Reading an antibody interface with a death-on-curing family protein

The starting design is an antibody Fv that sits against a largely helical face of a death-on-curing family protein from Bacillota. All structures and binding changes here are computed predictions, not laboratory measurements.

Target sequence: MTRYLTPEEIIAINLQVIREFSPNEQAGVRAPELLDSALNRPRQSVFGQDAYPTIYDKAAALFESLVQNHPFHNANKRTAFLALLQFLSYNGYTFMMEPKQAEDFVVDVVNHKYAFEEIVGALRRHAGRR

Starting design: VH: EVQLVESGGGLVQPGGSLRLSCAASGFTLSSYPMHWVRQAPGKGLEWVAYIATYLGLTSYADSVKGRFTISADTSKNTAYLQMNSLRAEDTAVYYCARVADGTPNLNNSALEYWGQGTLVTVSS VL: DIQMTQSPSSLSASVGDRVTITCRASQSINDHLAWYQQKPGKAPKLLIYSASSLQSGVPSRFSGSRSGTDFTLTISSLQPEDFATYYCQQGLTFFTITFGQGTKVEIK

Structure prediction before any mutation:
Amino acid sequence: MTRYLTPEEIIAINLQVIREFSPNEQAGVRAPELLDSALNRPRQSVFGQDAYPTIYDKAAALFESLVQNHPFHNANKRTAFLALLQFLSYNGYTFMMEPKQAEDFVVDVVNHKYAFEEIVGALRRHAGRR
Amino acid sequence: EVQLVESGGGLVQPGGSLRLSCAASGFTLSSYPMHWVRQAPGKGLEWVAYIATYLGLTSYADSVKGRFTISADTSKNTAYLQMNSLRAEDTAVYYCARVADGTPNLNNSALEYWGQGTLVTVSS
Amino acid sequence: DIQMTQSPSSLSASVGDRVTITCRASQSINDHLAWYQQKPGKAPKLLIYSASSLQSGVPSRFSGSRSGTDFTLTISSLQPEDFATYYCQQGLTFFTITFGQGTKVEIK
Repeated sequence: MTRYLTPEEIIAINLQVIREFSPNEQAGVRAPELLDSALNRPRQSVFGQDAYPTIYDKAAALFESLVQNHPFHNANKRTAFLALLQFLSYNGYTFMMEPKQAEDFVVDVVNHKYAFEEIVGALRRHAGRR
Repeated sequence: EVQLVESGGGLVQPGGSLRLSCAASGFTLSSYPMHWVRQAPGKGLEWVAYIATYLGLTSYADSVKGRFTISADTSKNTAYLQMNSLRAEDTAVYYCARVADGTPNLNNSALEYWGQGTLVTVSS
Repeated sequence: DIQMTQSPSSLSASVGDRVTITCRASQSINDHLAWYQQKPGKAPKLLIYSASSLQSGVPSRFSGSRSGTDFTLTISSLQPEDFATYYCQQGLTFFTITFGQGTKVEIK
């Protein structure tokens, strides 16, 4: 059974990221409907079947939507990345990517350099079952 | 056998600096989040700092932010706490701690392994 | 900031008594709560993680429960070795934790 992030968990991540890394920036939700859309994307079904059938598919959907929807006032990239890690961890996966590589990966997704299937592929290569 | 050994505690004057070490054995330090937790004499536990080297992520309690820096040397399997601008209220036993085995690293904040602690005394 | 209000601050009980210690979180923390035992001069020992999961090697007389933001540690039949101070700890986000103030359990 898939464990999904709650809004309170992801908002808590954003608040802490702002406090730790950019304390002068406004924290919190800028666009609640865009946050809700991102959190619900991994749960979507089409004709009674999961649109995102694997944990990797669901994680990619969550991460891409958070990054691209920009639902927080600030720290959207870092919040999205930590939410990705939290989601994978909840579902028994450990993300293993060198820090500089991870930074570049996030930036490339922000800049639309990856198709959705390429994001999924990156997660399959770098997130292993524990 | 997982072991954590703190060192570097001692007597220091207010405004001074001290560096604590946490030597890890029985596991690869860079694979697990590590914490520093302190306990003033006769008082409760207070979280101080967090590091996950594999994420490049650190976090600090408000009481130490800007004065303390957590770091790690993966080649020595050792974590550090650099303490600057020390105050009397920083007097405590300092523990390093690691999260529990067998749980996902990122969603488990429970601390299974603890060192024996090193005493820091900040006094004139 | 998430505050953990732990009560009572101390209690006295006899061997065999049922002991209950509570923590209340200032906001929802889901199941991200741990309980620790600490004896004088020693490092804390993990008892319960994820609100109700018993750590390996911990006697079954210890249990944890959750009702909303209220968390309870129960010792079903107090033993002489259970004399200690107990702490709750929240970790809603994995990079920040907060401890309760502690409960000192005195036997008799």

Antibody residues are marked HC (heavy chain) or LC (light chain), and unmarked residues belong to the target. Numbering is sequential along each chain.

The CDR-L3 loop rests on target Ala12, Ile13, Gln16 and Leu82, while CDR-H2 and CDR-H3 cover Phe21, Leu85, Gln86, Ser89 and Tyr90. Salt bridges join LC Asp31 to Arg3, HC Asp62 and LC Asp1 to Arg19, and HC Lys65 to Glu20. Each variant is made from, and compared with, the best design so far, called the template.

Q: LC Ser28 in CDR-L1 has no stable target contact, and LC Leu92 in CDR-L3 rests on Ala12. What do LC Ser28Lys and LC Leu92Arg do?

A: The variant is predicted to bind worse. It has no reliable pose, so its contacts are unknown, but a long, charged arginine may suit the small, nonpolar Ala12 poorly.

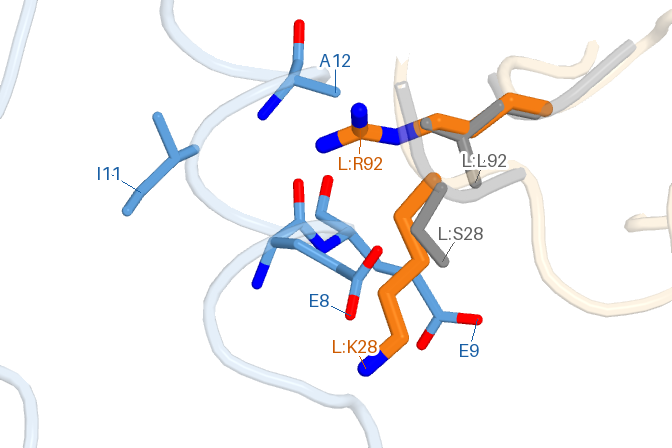
LC Leu92Arg and LC Ser28Lys are laid onto the template's pose near Glu8, Glu9 and Ala12, with old side chains gray, new ones orange and target residues blue. Each close-up shows one of several predicted models, with close polar atoms joined by dashes; the text counts only contacts that most of the models share.

Q: HC Asn107 in CDR-H3 contacts Gln86 and Tyr90 and hydrogen-bonds to Ser89. In CDR-L3, LC Thr93 touches Ala12 and Ile13, and LC Phe95 touches Gln16 and Leu82. What follows from HC Asn107Ile, LC Thr93Val and LC Phe95Met?

A: Predicted affinity increases, and this becomes the template. HC Ile107 lies against Glu9, Ile13 and Gln86, with a backbone hydrogen bond to Gln86. LC Val93 meets Gln16, LC Met95 reaches Glu20, and HC Leu106 gains contact with Leu82. The new nonpolar side chains probably let the loops settle more snugly on the helices, though no single mutation can be credited.

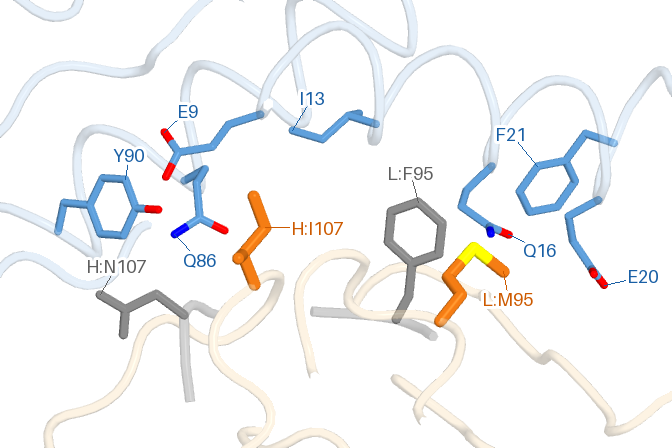
HC Asn107Ile and LC Phe95Met are shown with Glu9, Ile13, Gln16, Glu20 and Gln86.

Q: HC Asn108 in CDR-H3 makes no lasting contact. In CDR-L1, LC Asn30 grazes Thr6, Glu8 and Glu9, and LC Asp31 pairs with Arg3. How do HC Asn108Val, LC Asn30Leu and LC Asp31Ser fare?

A: Predicted binding is much weaker, and the pose is uncertain. Serine cannot supply the charge that pairs with Arg3, and leucine may be ill suited to its polar neighbours.

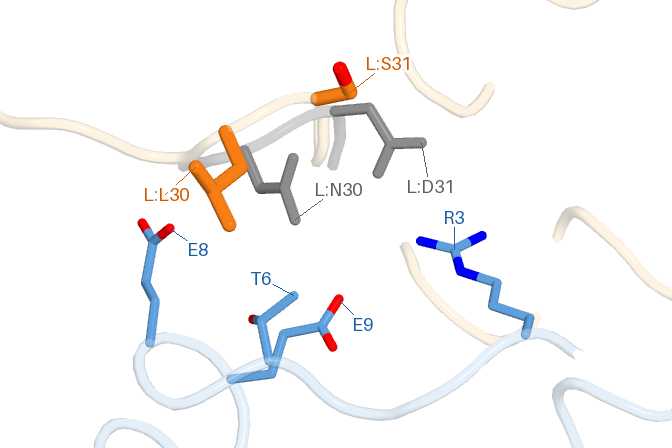
LC Asn30Leu and LC Asp31Ser are laid onto the template's pose beside Arg3, Thr6, Glu8 and Glu9.

Q: HC Leu106 in CDR-H3 nestles against Leu82 and Leu85, while LC Asp31 bridges to Arg3. What about HC Leu106Tyr with LC Asp31Gly?

A: This variant comes out far behind in the prediction, without a dependable pose. Tyrosine may crowd the target's leucines, and glycine gives up the salt bridge.

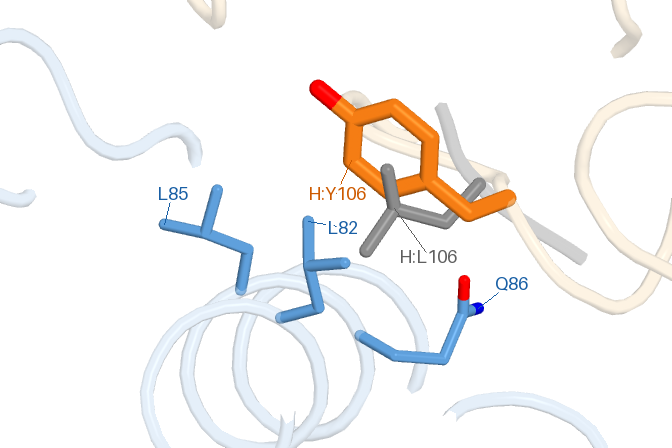
HC Leu106Tyr is shown with Leu82, Leu85 and Gln86.

Q: HC Ser31 in CDR-H1 brushes Met96, and HC Leu106 covers Leu82 and Leu85. What happens with HC Ser31Ala and HC Leu106Gly?

A: Predicted affinity decreases sharply, and no clear pose emerges. A plausible reason is that glycine removes hydrophobic packing that this template relies on.

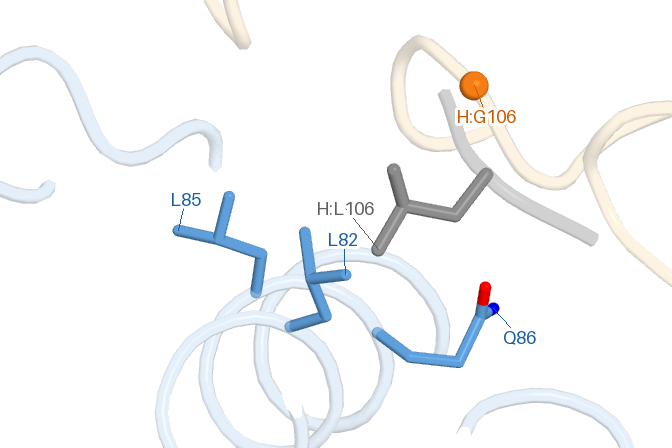
HC Leu106Gly is laid onto the template's pose near Leu82, Leu85 and Gln86.

Q: HC Tyr54 in CDR-H2 lies on Met96 and hydrogen-bonds to the backbone of Phe95 and Met97. LC Val93 touches Gln16. What do HC Tyr54Arg and LC Val93Ile do?

A: The pair is predicted to be very damaging, leaving the pose unresolved. Arginine can donate hydrogen bonds but probably cannot reproduce the ring's fit against Met96. The larger isoleucine may also contribute.

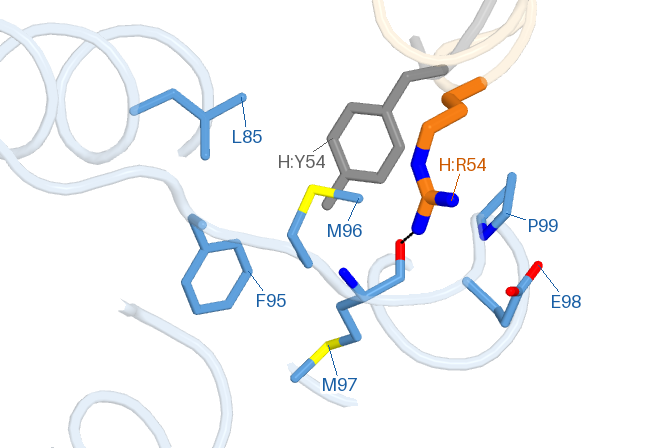
HC Tyr54Arg is shown with Phe95, Met96, Met97 and Pro99.

Q: HC Ser59 in CDR-H2 skims Glu20, LC His32 in CDR-L1 hydrogen-bonds to Glu9 and Tyr90, and LC Leu92 contacts Ala12. How do HC Ser59Tyr, LC His32Asp and LC Leu92His compare?

A: The variant is predicted to bind far worse and cannot be placed reliably. Aspartate would put a negative charge beside Glu9 and remove a ring that rests on Tyr90, which may explain part of the loss.

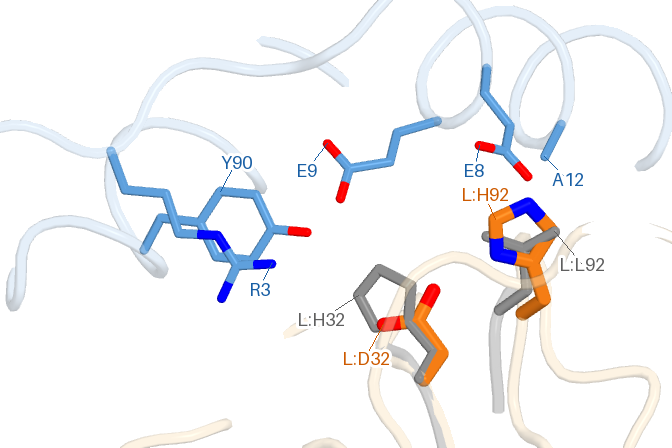
LC His32Asp and LC Leu92His are laid onto the template's pose near Glu9, Ala12 and Tyr90.

Q: HC Ser31 lightly touches Met96, and HC Leu57 in CDR-H2 leans on Phe21. What comes of HC Ser31Met and HC Leu57Val?

A: Predicted binding is far weaker, with no trustworthy pose. Valine may be too short to reach Phe21, or methionine too large for the space by Met96.

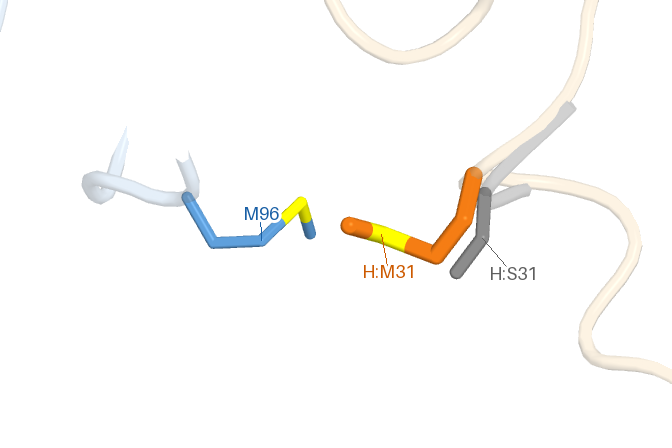
HC Ser31Met is laid onto the template's pose beside Met96.

Q: In CDR-L1, LC Ile29 grazes Glu8, and LC Asn30 grazes Thr6, Glu8 and Glu9. What is the effect of LC Ile29His and LC Asn30Thr?

A: Predicted affinity decreases greatly, and the pose is uncertain. Such faint contacts do not explain this. LC position 29 often anchors the loop within an antibody, so its shape may be disturbed.

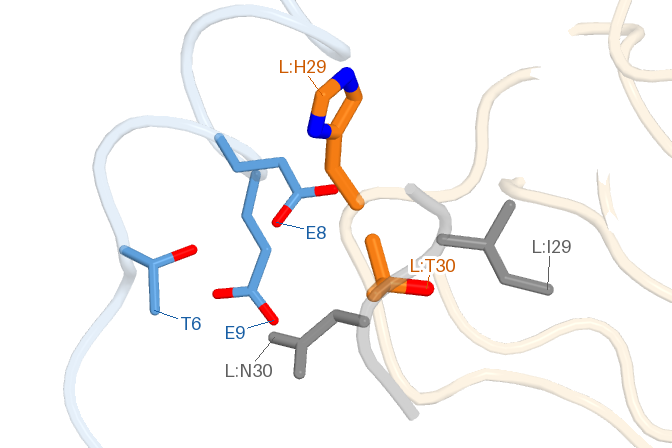
LC Asn30Thr and LC Ile29His are laid onto the template's pose near Thr6, Glu8 and Glu9.

Q: HC Asn105 in CDR-H3 just reaches Ser89, and LC Leu92 sits on Ala12. What about HC Asn105Ile with LC Leu92Gln?

A: The variant comes out behind in the prediction. HC Ile105 makes a backbone hydrogen bond to Ser89, but LC Gln92 only skims Glu8, Glu9 and Ala12. Losing nonpolar packing on Ala12 may outweigh the new bond.

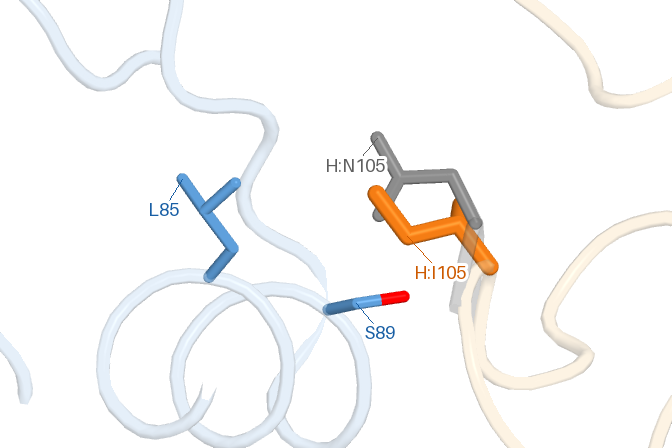
HC Asn105Ile is shown with Leu85 and Ser89.

Q: HC Tyr54 engages Phe95 through Met97, HC Ile107 contacts Glu9, Ile13 and Gln86, and LC Asp31 pairs with Arg3. How do HC Tyr54Trp, HC Ile107Leu and LC Asp31Gln fare?

A: Together they are predicted to be highly damaging, and no reliable pose results. Each removes something potentially useful: tyrosine's hydroxyl, isoleucine's branching near the backbone, and aspartate's charge.

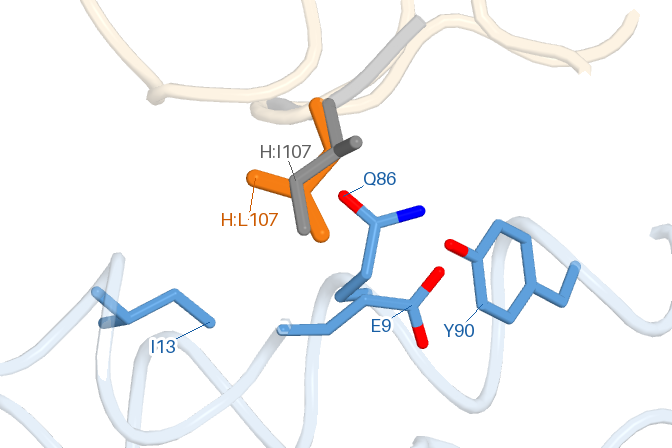
HC Ile107Leu is shown with Glu9, Ile13, Gln86 and Tyr90.

Q: HC Gly102 in CDR-H3 brushes Arg130, and LC Asp31 bridges to Arg3. What do HC Gly102Ile and LC Asp31Asn do?

A: Predicted binding is weaker, and the contacts cannot be read with confidence. Asparagine keeps aspartate's shape without its charge, suggesting that the charge matters, although replacing glycine could also strain CDR-H3.

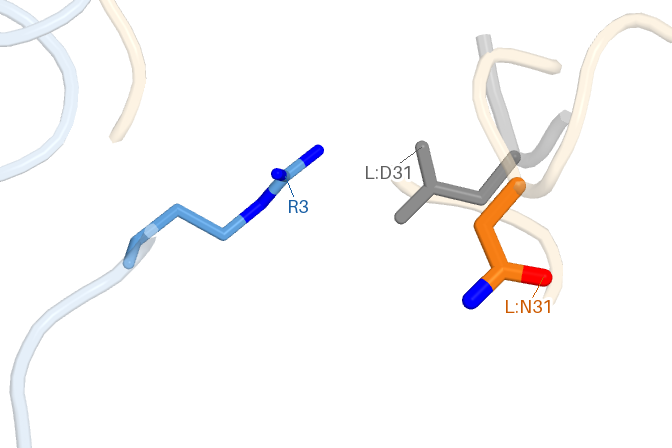
LC Asp31Asn is shown with Arg3.

Q: In this template LC Ser28 hydrogen-bonds to Glu8, LC Ile29 grazes it, and LC Phe94 in CDR-L3 rests on Leu82. What follows from LC Ser28Gly, LC Ile29Val and LC Phe94Met?

A: The variant is predicted to bind worse. LC Gly28 and LC Val29 keep no stable contact, and LC Met94 meets Gln16 instead of Leu82. The lost hydrogen bond and aromatic packing are both plausible costs.

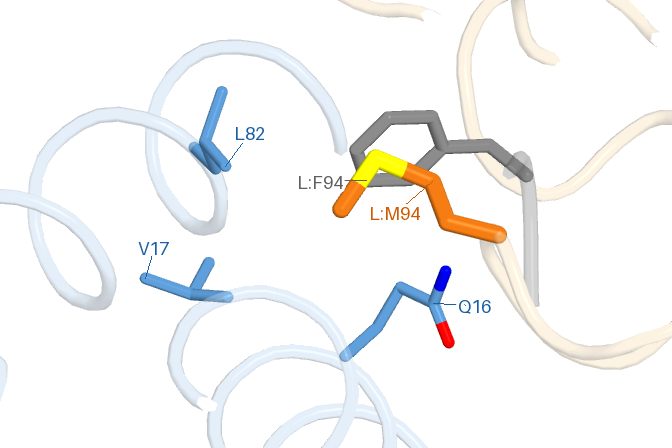
LC Phe94Met is shown with Gln16, Val17 and Leu82.

Q: HC Leu55 in CDR-H2 contacts Leu85, and HC Asp101 in CDR-H3 lightly touches Arg130. What happens with HC Leu55Tyr and HC Asp101Glu?

A: Predicted binding is stronger, and both mutations enter the template. HC Tyr55 lies against Phe81 and Leu85 and hydrogen-bonds to the backbone of Phe95 and Met97, while HC Glu101 has no persistent contact. Tyrosine seems suited to a hydrophobic patch bordered by exposed backbone, though its effect is not isolated.

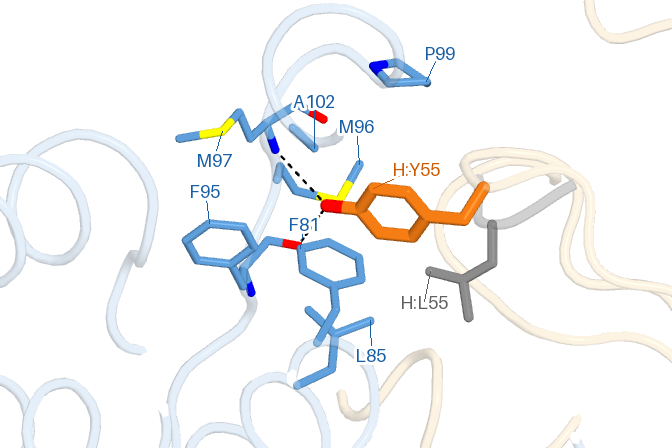
HC Leu55Tyr is shown with Phe81, Leu85, Phe95 and Met97.

Q: HC Pro33 in CDR-H1 has no stable contact, and HC Leu106 now just brushes Gln86. What do HC Pro33Ala and HC Leu106Gly do?

A: The variant comes out far ahead in the prediction and becomes the template. Neither new residue holds a target contact, but HC Pro104 gains packing on Met96, and HC Tyr55 loses its bond to Phe95. The effect is probably indirect, with more flexible loops settling differently. HC Leu106Gly accompanies a large loss in the earlier template, where the leucine covers Leu82 and Leu85. Here it has little packing to give up and a different partner mutation, either of which may explain the reversal.

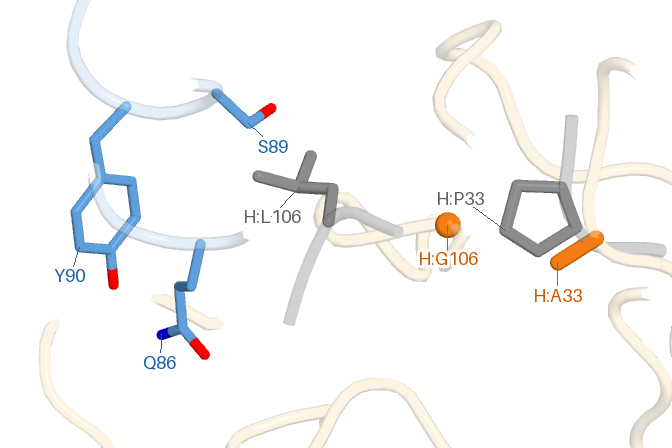
HC Leu106Gly and HC Pro33Ala are shown with Gln86, Ser89 and Tyr90.

This last template is the best design overall, with a confidently modelled interface and much stronger predicted binding than the start. It carries HC Pro33Ala, HC Leu55Tyr, HC Asp101Glu, HC Leu106Gly, HC Asn107Ile, LC Thr93Val and LC Phe95Met.

Final design: VH: EVQLVESGGGLVQPGGSLRLSCAASGFTLSSYAMHWVRQAPGKGLEWVAYIATYYGLTSYADSVKGRFTISADTSKNTAYLQMNSLRAEDTAVYYCARVAEGTPNGINSALEYWGQGTLVTVSS VL: DIQMTQSPSSLSASVGDRVTITCRASQSINDHLAWYQQKPGKAPKLLIYSASSLQSGVPSRFSGSRSGTDFTLTISSLQPEDFATYYCQQGLVFMTITFGQGTKVEIK

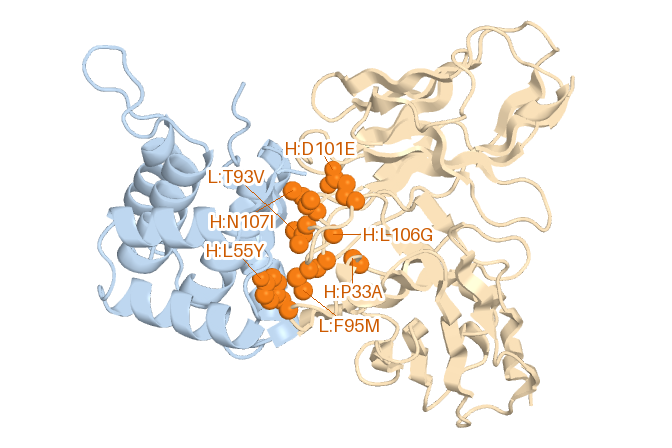
The final complex is shown with the target pale blue, the binder pale orange and side chains that differ from the start as orange spheres.

Against this target, the predictions favor broad nonpolar coverage of the helices: HC Leu57 on Phe21 and Leu82, HC Ile107 on Gln86 and Ser89, and LC Leu92, LC Val93, LC Phe94 and LC Met95 along the helix bearing Ala12, Ile13, Gln16 and Glu20. They favor tyrosines at HC 54 and 55, whose rings cover Met96, Pro99, Phe81 and Leu85 and which also hydrogen-bond to the target's backbone.

Around that packing, they favor matched polar partners: LC Asp31 for Arg3, and LC His32 for Glu9 and Tyr90. The final model also pairs HC Asp62 with Arg19, HC Lys65 with Glu20 and HC Glu101 with Arg130.

The predictions disfavor variants that neutralize LC Asp31, put a polar residue at LC 92, replace HC Tyr54 or place an acid at LC 32. Small residues at HC 33 and 106 are favored together, in a template where HC Leu106 has already left its hydrophobic partners. Because every variant combines mutations, these preferences for individual positions remain inferences.